Computed binder trials against the DNA-processing protein DprA

The target is DNA-processing protein DprA from Poribacteria bacterium, and the binder is a 71-residue minibinder.

Target sequence: MLGCTVGDPAYPQSLRQICDPPLILYVKRELPQNIDYSLAVVGSHRPTRYREKLSYDIAYALTENGLKIVSGGAHDIDTYAHQGALDAGGHTVVVMRCGLGVIYPASNQQLFEKIVASGTLISEYSMTMPPRGSNFPQRNRLISGLTLGTVVSV
Starting binder sequence: DEDEKEELKRIKRIGEILKNFLAKFFKEYEEDDDEEEEEKLILYFKKGKLTVEFEFTMKGGKLVINIYEYN

Backbone model:
């Protein structure tokens, strides 16, 4: 696992454009060349069975159309979006709110292992940084900065 | 400029993908909820000053699409 500095050619161009781009981005394994053709999938409320199915099916459909799915790897909506992208055979990206050496939530360990195999985990935080509440807003700027847009299930 | 025009084309294509998906989703969706709850899916694009928002409202087998563009 290597740090990617903001000056490196591999550093995402869209992320370079945000107000406060991370100087170093930690990446496991590698980002796809066309990460700009991506959508974030997030939820704004406690999910229902309807919203869970919708998130999975949307991510699946978007992936079938060549879009990369970006989310935060959290419970519920994020998990279903990632799983939909994986089941469609696509590349999905987790933007972590902790270091890459920390699995959070712990219940998503198997999901993250699947994502590392065919997708990407990224973090602005050092390897062992625990998940902190203050990291949540900071991390979200990376999700919006990487992607063309965001799908919100309300 | 040309970059904004290309981005807008990509945004419109993504909007069409979601529109087509949701039309099919409604046909296949079981009414798991007994309530007549309005469901919304919002697709946001915000790059610089350009903001485009697609609001997809799904209620009682109907899909309503509202599109907002701000500069």
């Amino acid at each position: 696992m290597l740090g990617c500095t903001v000056g490196d050619p591999a550093y995402p161009q869209s992320l370079r454009q945000i107000c406060d781009p991370p100087l170093i981005l930690y990446v496991k394994r590698e980002l796809p060349q066309n990460i700009d053709y991506s959508l974030a999938v997030v939820g704004s409320h406690r999910p229902t069975r309807y919203r869970e199915k919708l998130s999975y099916d949307i991510a699946y459909a978007l992936t079938e159309n060549g879009l990369k799915i970006v989310s935060g790897g959290a419970h519920d909506i994020d998990t279903y979006a990632h799983q939909g992208a994986l089941d469609a055979g696509g590349h999905t990206v987790v933007v972590m709110r902790c270091g890459l050496g920390v699995i959070y939530p712990a219940s998503n360990q198997q999901l993250f292992e699947k994502i590392v195999a065919s997708g990407t985990l990224i973090s602005e935080y050092s390897m062992t940084m625990p998940p902190r509440g203050s990291n949540f807003p900071q991390r979200n700027r990376l999700i919006s900065g990487l992607t063309l847009g965001t799908v919100v299930s309300v | 400029d040309e970059d904004e025009k290309e981005e807008l084309k990509r945004i419109k294509r993504i909007g069409e993908i979601l529109k087509n998906f949701l039309a099919k989703f409604f046909k296949e969706y079981e009414e798991d909820d007994d309530e007549e709850e309005e469901e919304k899916l919002i697709l946001y694009f915000k790059k610089g000053k350009l903001t485009v928002e697609f609001e997809f409202t799904m209620k009682g087998g109907k899909l309503v699409i509202n599109i907002y563009e701000y500069n």

The structures are computed models, and whether each change helps or hurts binding is likewise a computed prediction that no experiment has checked.

The first trial takes the starting design as the reference and makes L18Y+F21Y, two mutations on the binder's first helix. Predicted affinity falls by a large margin, and the reference stays as it is. In the reference, Leu18 packs against the target's Leu62, while Phe21 sits among the target's Leu54, Asp57, Ile58 and Ala61. The altered binder gives no trustworthy model of the complex, so its contacts cannot be read. Tyrosine is larger than leucine and may fit poorly at position 18, but the pair cannot be separated.

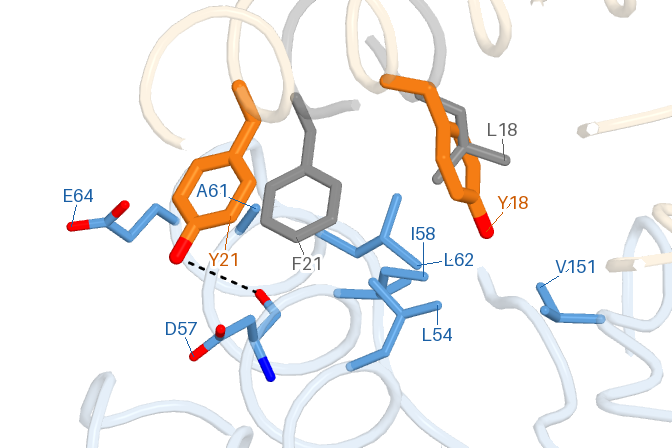
L18Y+F21Y on the binder, with the old side chains in gray, the new ones in orange and target residues, including Leu54, Asp57, Ile58, Ala61 and Leu62, in blue. These views use one predicted model apiece and draw its polar contacts as dashes; the discussion ignores those that don't recur across predictions.

The next trial makes K47A, near the end of the binder's first strand. Predicted affinity is essentially unchanged, and the mutation is not kept. Lys47 makes only marginal contact with the target's Leu148, and Ala47 makes no lasting contact at all. Binder Ile14 also loses its packing on target Leu39. The lysine side chain probably contributes little here, since it had little contact to lose.

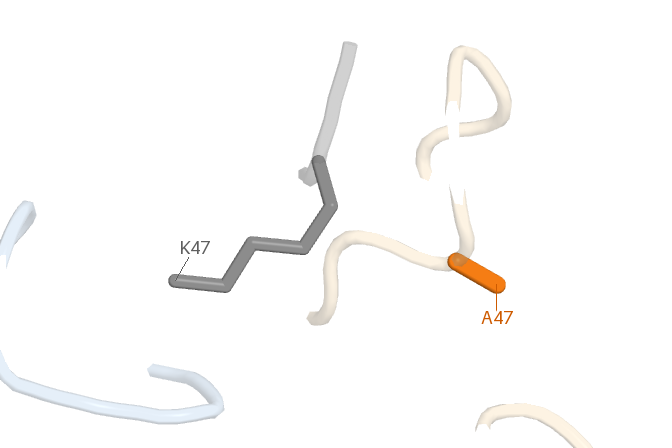
K47A, with the old binder laid onto the new pose; no target residue is close enough to be drawn.

The third trial combines F21E on the helix with I42Y on the first strand. The pair is a better predicted binder and becomes the new reference. Glu21 keeps only the packing on target Ala61, giving up Leu54, Asp57 and Ile58. Tyr42 keeps what Ile42 had: a backbone-to-backbone hydrogen bond with target Val152 and packing on Val154. Nearby, binder Ile17 gains Leu62 and Leu22 gains Leu54, while Phe25 loses Asp57 and Leu41 loses Ser153. The contacts do not clearly explain the gain, and the trial cannot say which mutation brings it.

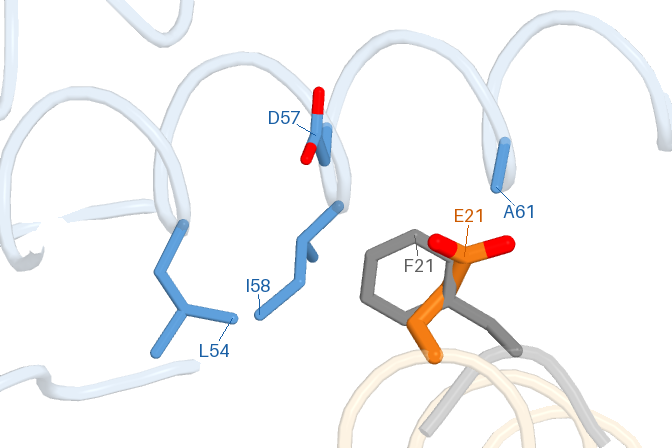
F21E, drawn with the target's Leu54, Asp57, Ile58 and Ala61.

I17W+E39L comes next, one mutation on the helix and one at the start of the first strand. This version is expected to be a weaker binder, so the reference stands. Ile17 packs on target Ala61, Leu62 and Asn65; Trp17 trades Ala61 for Leu67. Glu39 has a salt bridge with target Arg51 and a hydrogen bond to Thr48, and Leu39 replaces both with packing on Arg51 and Leu54. Some neighbors gain contacts, but binder Arg10 loses Leu148 and Ile14 loses both Leu39 and Leu67. The much larger tryptophan may be displacing those helix neighbors, though E39L could equally be at fault.

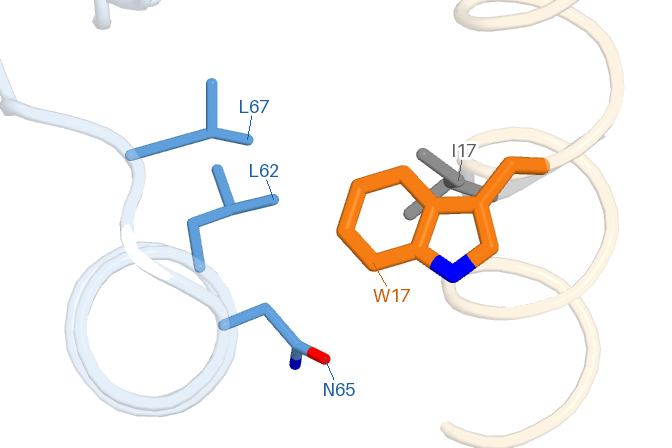
I17W, with the old binder laid onto the new pose and the target's Leu62, Asn65 and Leu67 drawn.

L41V is tried alone, on the first strand. The modelled interaction gets stronger, and Val41 joins the reference. Leu41 packs on target Val151, whereas Val41 makes only light contact with Leu54, Val151 and Val152. The chemistry stays nonpolar, which matches these neighbors, and the smaller side chain may simply fit better. The contact list does not show a clear gain.

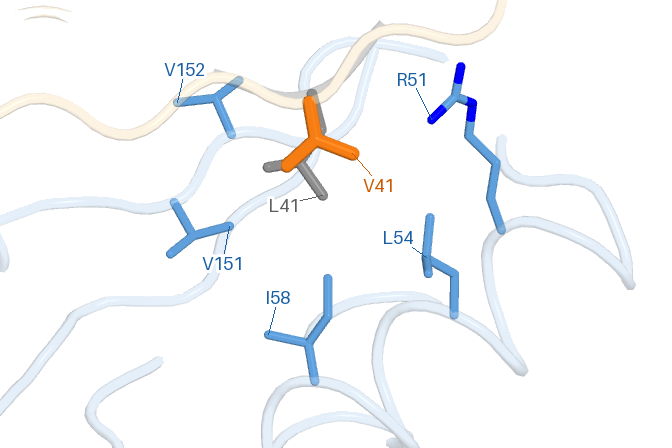
L41V, drawn with target residues including Leu54, Val151 and Val152.

Y29N, also tried alone, lies toward the end of the first helix. It is a better predicted binder, and Asn29 is carried forward. Tyr29 packs on the target's Tyr50 and Lys53; Asn29 keeps only Lys53. Elsewhere, binder Phe25 regains packing on Asp57, while Ile17 loses Leu62. A small polar side chain may suit this spot beside a charged lysine better than a large aromatic one, even with fewer direct contacts.

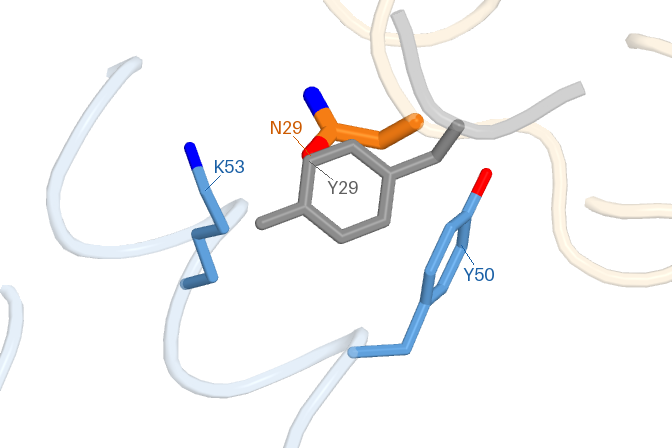
Y29N, drawn with the target's Tyr50 and Lys53.

K46E reverses a charge near the end of the first strand. Predicted affinity barely moves, and the reference keeps Lys46. Both side chains graze target Leu148 and do little more. Next door, the side chain of binder Lys47 picks up a hydrogen bond to the backbone of Thr147 and packs on Leu148. With so little contact at position 46 in either version, the charge there probably matters little.

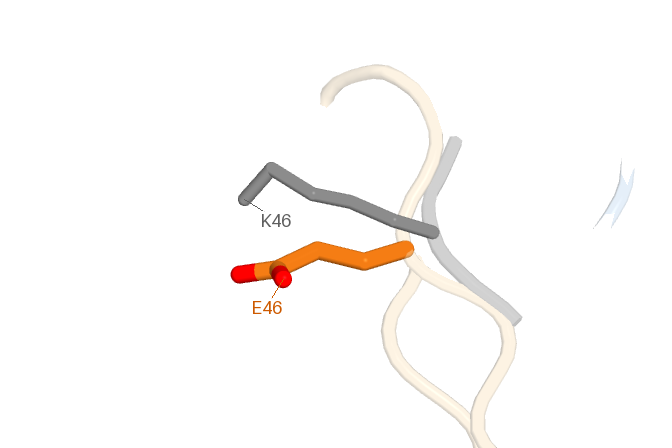
K46E; no target residue is close enough to be drawn.

E39K+Y42V changes two positions on the first strand. The result is a poorer predicted binder, and neither mutation is kept. Lys39 still packs on target Tyr50 but loses the salt bridge that Glu39 makes with Arg51, as expected when like charges meet. Val42 preserves the backbone pairing with Val152 but no longer packs on Val154. The smaller valine's lost packing is one plausible cause, but the two mutations are not separated.

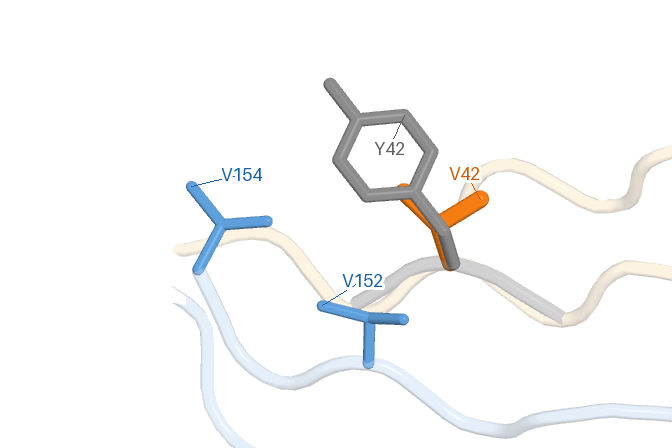
Y42V, drawn with the target's Val152 and Val154.

L43I+K46N is tested on the same strand. Predicted affinity falls, and the reference is retained. Leu43 packs on target Leu39, while Ile43 turns to Val151 instead. Asn46 touches Leu148 as lightly as Lys46 did, and binder Leu18 gains packing on Leu62. The lost contact with Leu39 may be responsible, though K46N cannot be ruled out.

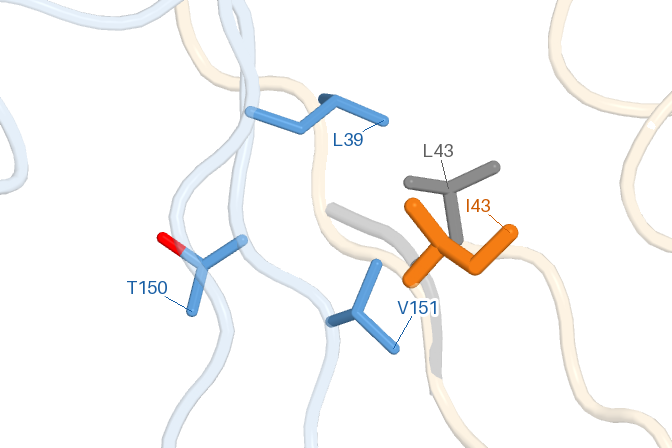
L43I, drawn with the target's Leu39, Thr150 and Val151.

E7M+K40A pairs the start of the helix with the first strand. The modelled interaction is about as strong as before, so the reference does not change. Glu7 only grazes target Leu148, and Met7 packs on it, nonpolar against nonpolar. Ala40 keeps the backbone pairing with Val154, but the backbone hydrogen bond from position 40 to Arg51 disappears, as does the salt bridge between binder Glu39 and Arg51. The gain at Leu148 may offset those losses.

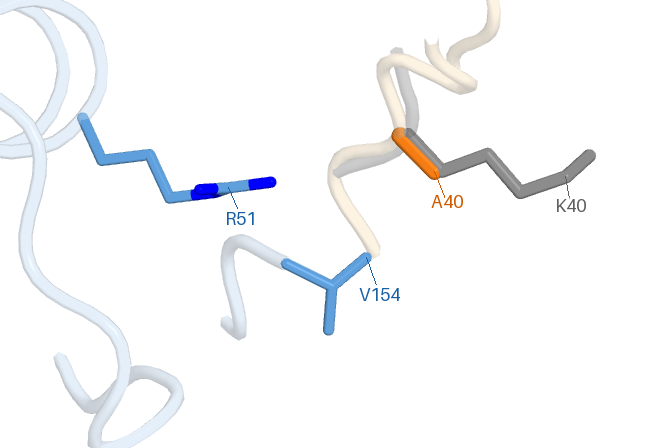
K40A, drawn with the target's Arg51 and Val154.

K24R+F45L joins a helix mutation to one on the first strand. The pair is expected to be a stronger binder, and both changes enter the reference. Lys24 has no steady contact with the target, while Arg24 forms a salt bridge with Asp57. Phe45 packs on target Leu39, Leu148 and Gly149; the smaller Leu45 touches the same three only lightly. Around them, binder Arg13 gains a hydrogen bond to Asn65, Leu18 packs on Val151, and the Lys46 side chain hydrogen-bonds to the backbone of Ser144. The new pairing of opposite charges is a reasonable explanation, but F45L may share in the gain.

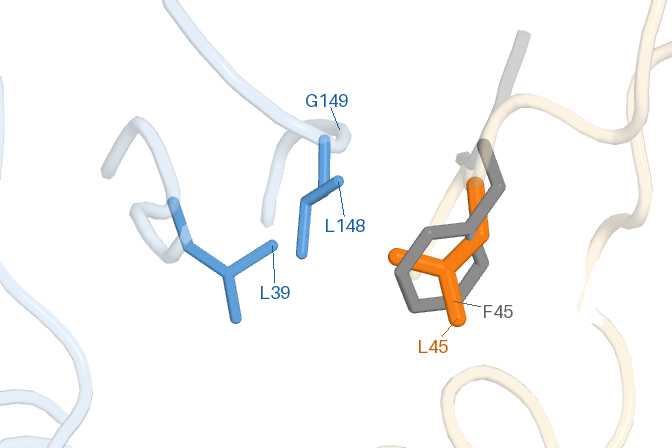
F45L, drawn with the target's Leu39, Leu148 and Gly149.

K40P+Y44F again alters the first strand. Predicted affinity holds level, and the mutations are set aside. Pro40 loses the backbone hydrogen bond to target Arg51 and only brushes Arg51, Val152 and Val154. Phe44 retains both the backbone pairing with Thr150 and the packing on Val152, which suggests that the tyrosine hydroxyl is not essential. Binder Glu39 exchanges its Tyr50 packing and Arg51 salt bridge for a backbone hydrogen bond to Arg51. Glu38 gains Tyr50, and Tyr42 loses Val154.

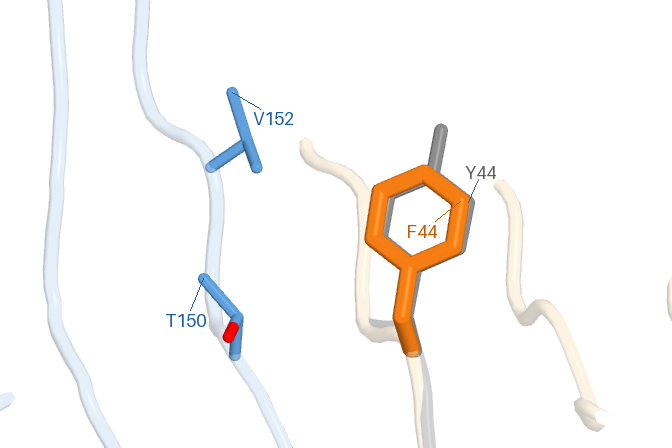
Y44F, drawn with the target's Thr150 and Val152.

E36N+K46R places one mutation in the loop before the first strand and one near that strand's end. It is predicted to bind about as well as the reference, which remains in place. Position 36 has no steady target contact before or after. Arg46 keeps the side-chain hydrogen bond to the backbone of Ser144 and the backbone pairing with Leu148, but loses the hydrogen bond to Thr147's backbone and the packing on Leu148. Retaining the positive charge and the main backbone contacts may be enough.

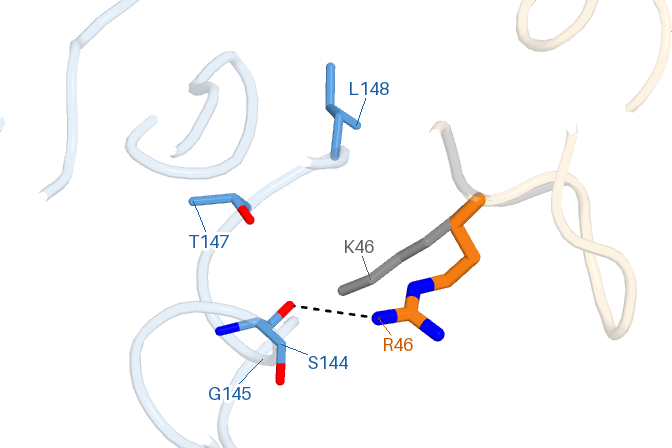
K46R, drawn with the target's Ser144, Gly145, Thr147 and Leu148.

L45I revisits position 45 on its own. No real change in predicted affinity follows, and Leu45 stays. Leu45 lightly touches target Leu39, Leu148 and Gly149; Ile45 loses only the touch on Leu39. The two side chains are alike in size and polarity, which fits the flat result.

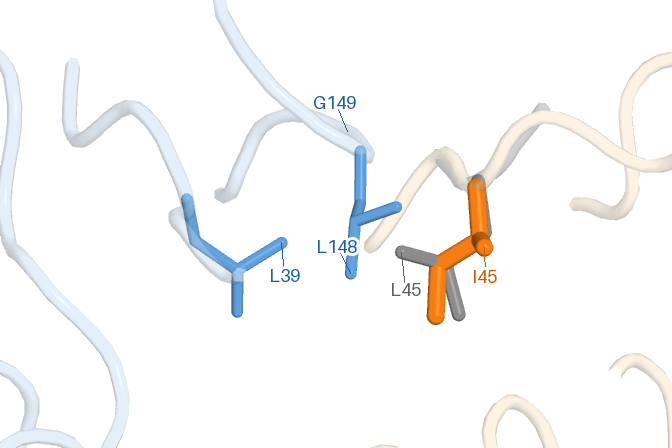
L45I, drawn with the target's Leu39, Leu148 and Gly149.

F56Y lies on the binder's second strand. The predicted strength of binding is much the same, and the reference is kept. Neither Phe56 nor Tyr56 has a steady contact with the target, so an added hydroxyl here would not be expected to matter much to the interface.

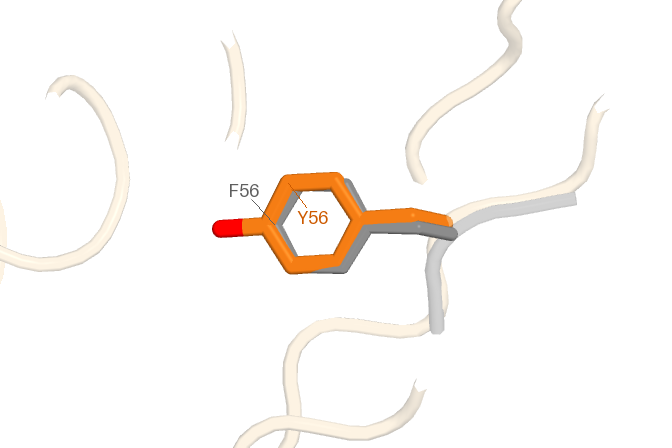
F56Y; no target residue is close enough to be drawn.

E21M+N29E returns to two helix positions. Predicted affinity is again about equal to that of the reference, and the pair is not adopted. Glu21 packs on target Asp57 and Ala61 despite sharing Asp57's negative charge; Met21 packs on both and adds Ile58. Glu29 packs on Tyr50, where Asn29 only grazes Tyr50 and Lys53. In exchange, binder Leu22 loses Ile58 and Arg24 loses its salt bridge with Asp57. These gains and losses may cancel.

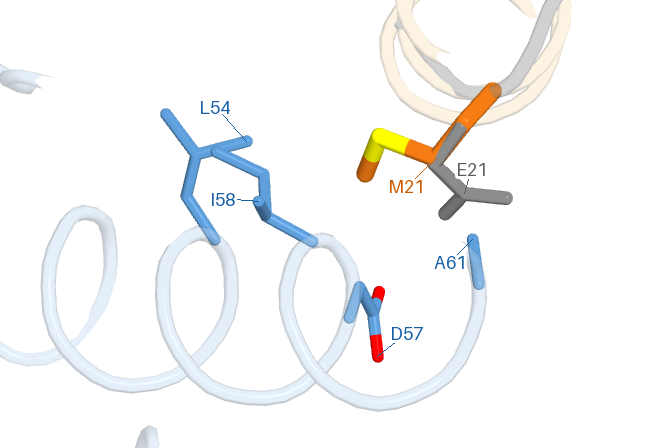
E21M, drawn with the target's Leu54, Asp57, Ile58 and Ala61.

E39R reverses the charge at the start of the first strand. The design is predicted to bind no better and no worse, so Glu39 remains. Arg39 keeps the packing on target Tyr50 but loses the salt bridge with Arg51, now a residue of like charge. Binder Phe26 also loses Tyr50. The salt bridge probably adds little net strength in this setting.

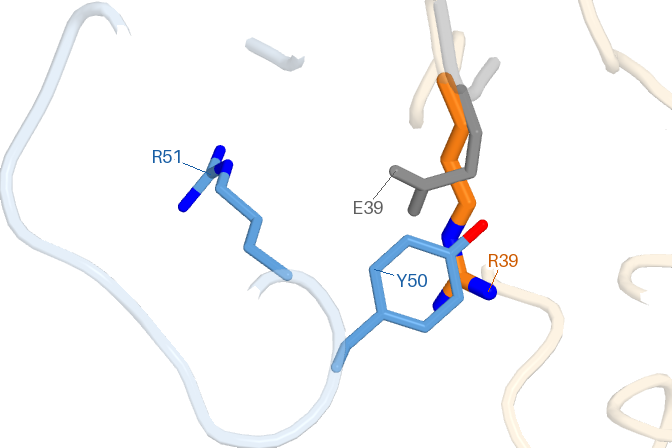
E39R, drawn with the target's Tyr50 and Arg51.

E36N+E39R repeats that charge reversal alongside the loop mutation. Predicted affinity is once more level with the reference, which is left unaltered. Asn36 has no steady contact, and Arg39 again holds Tyr50 without the Arg51 salt bridge. The likely reading is the same: this salt bridge is not decisive.

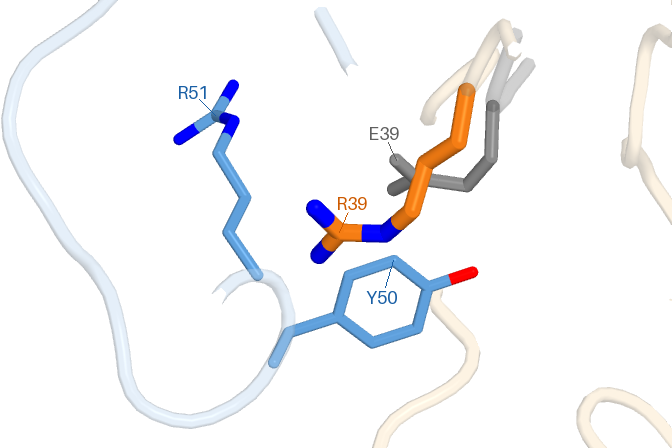
E39R from the E36N+E39R pair, drawn with the target's Tyr50 and Arg51.

The best design overall is therefore the one produced by K24R+F45L, which also carries F21E, I42Y, L41V and Y29N. It is predicted to bind far better than the starting design.

Final binder sequence: DEDEKEELKRIKRIGEILKNELARFFKENEEDDDEEEEEKVYLYLKKGKLTVEFEFTMKGGKLVINIYEYN

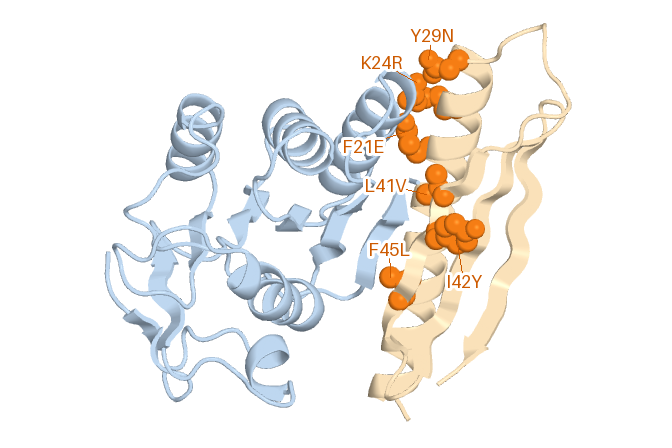
The whole final complex, with the target in pale blue, the binder in pale orange and the side chains that differ from the start as orange spheres.

What the predictions favor for this target is a binder with a largely nonpolar helix face and a first strand that pairs with the target's backbone. On the helix, Ile14, Ile17, Leu18, Leu22 and Phe25 supply nonpolar packing around target residues such as Leu54, Ile58, Asn65 and Leu67. Large aromatic replacements at 17 and 18 are best avoided, although each was tested only in a losing pair. Position 21 accepts glutamate or methionine in the pairs tried, so it does not demand an aromatic. Arginine at 24 can reach Asp57, but its benefit was never isolated, and a later pair lost that salt bridge at no predicted cost. At 29, small polar asparagine is favored over tyrosine, a result from a single mutation.

On the strand, positions 42 and 44 pair with the backbones of Val152 and Thr150. Valine at 41 is favored over leucine, also as a single mutation. Tyrosine suits 42, where valine appeared in a losing pair, and an aromatic with or without a hydroxyl serves at 44. Leucine looks the safer choice at 43, while leucine and isoleucine are interchangeable at 45. Position 39 tolerates glutamate or arginine; lysine and leucine there came only in losing pairs. Position 46 tolerates lysine, arginine or glutamate, with asparagine in doubt. Changes at 36, 47 and 56, where target contact is slight or absent, are predicted to gain little.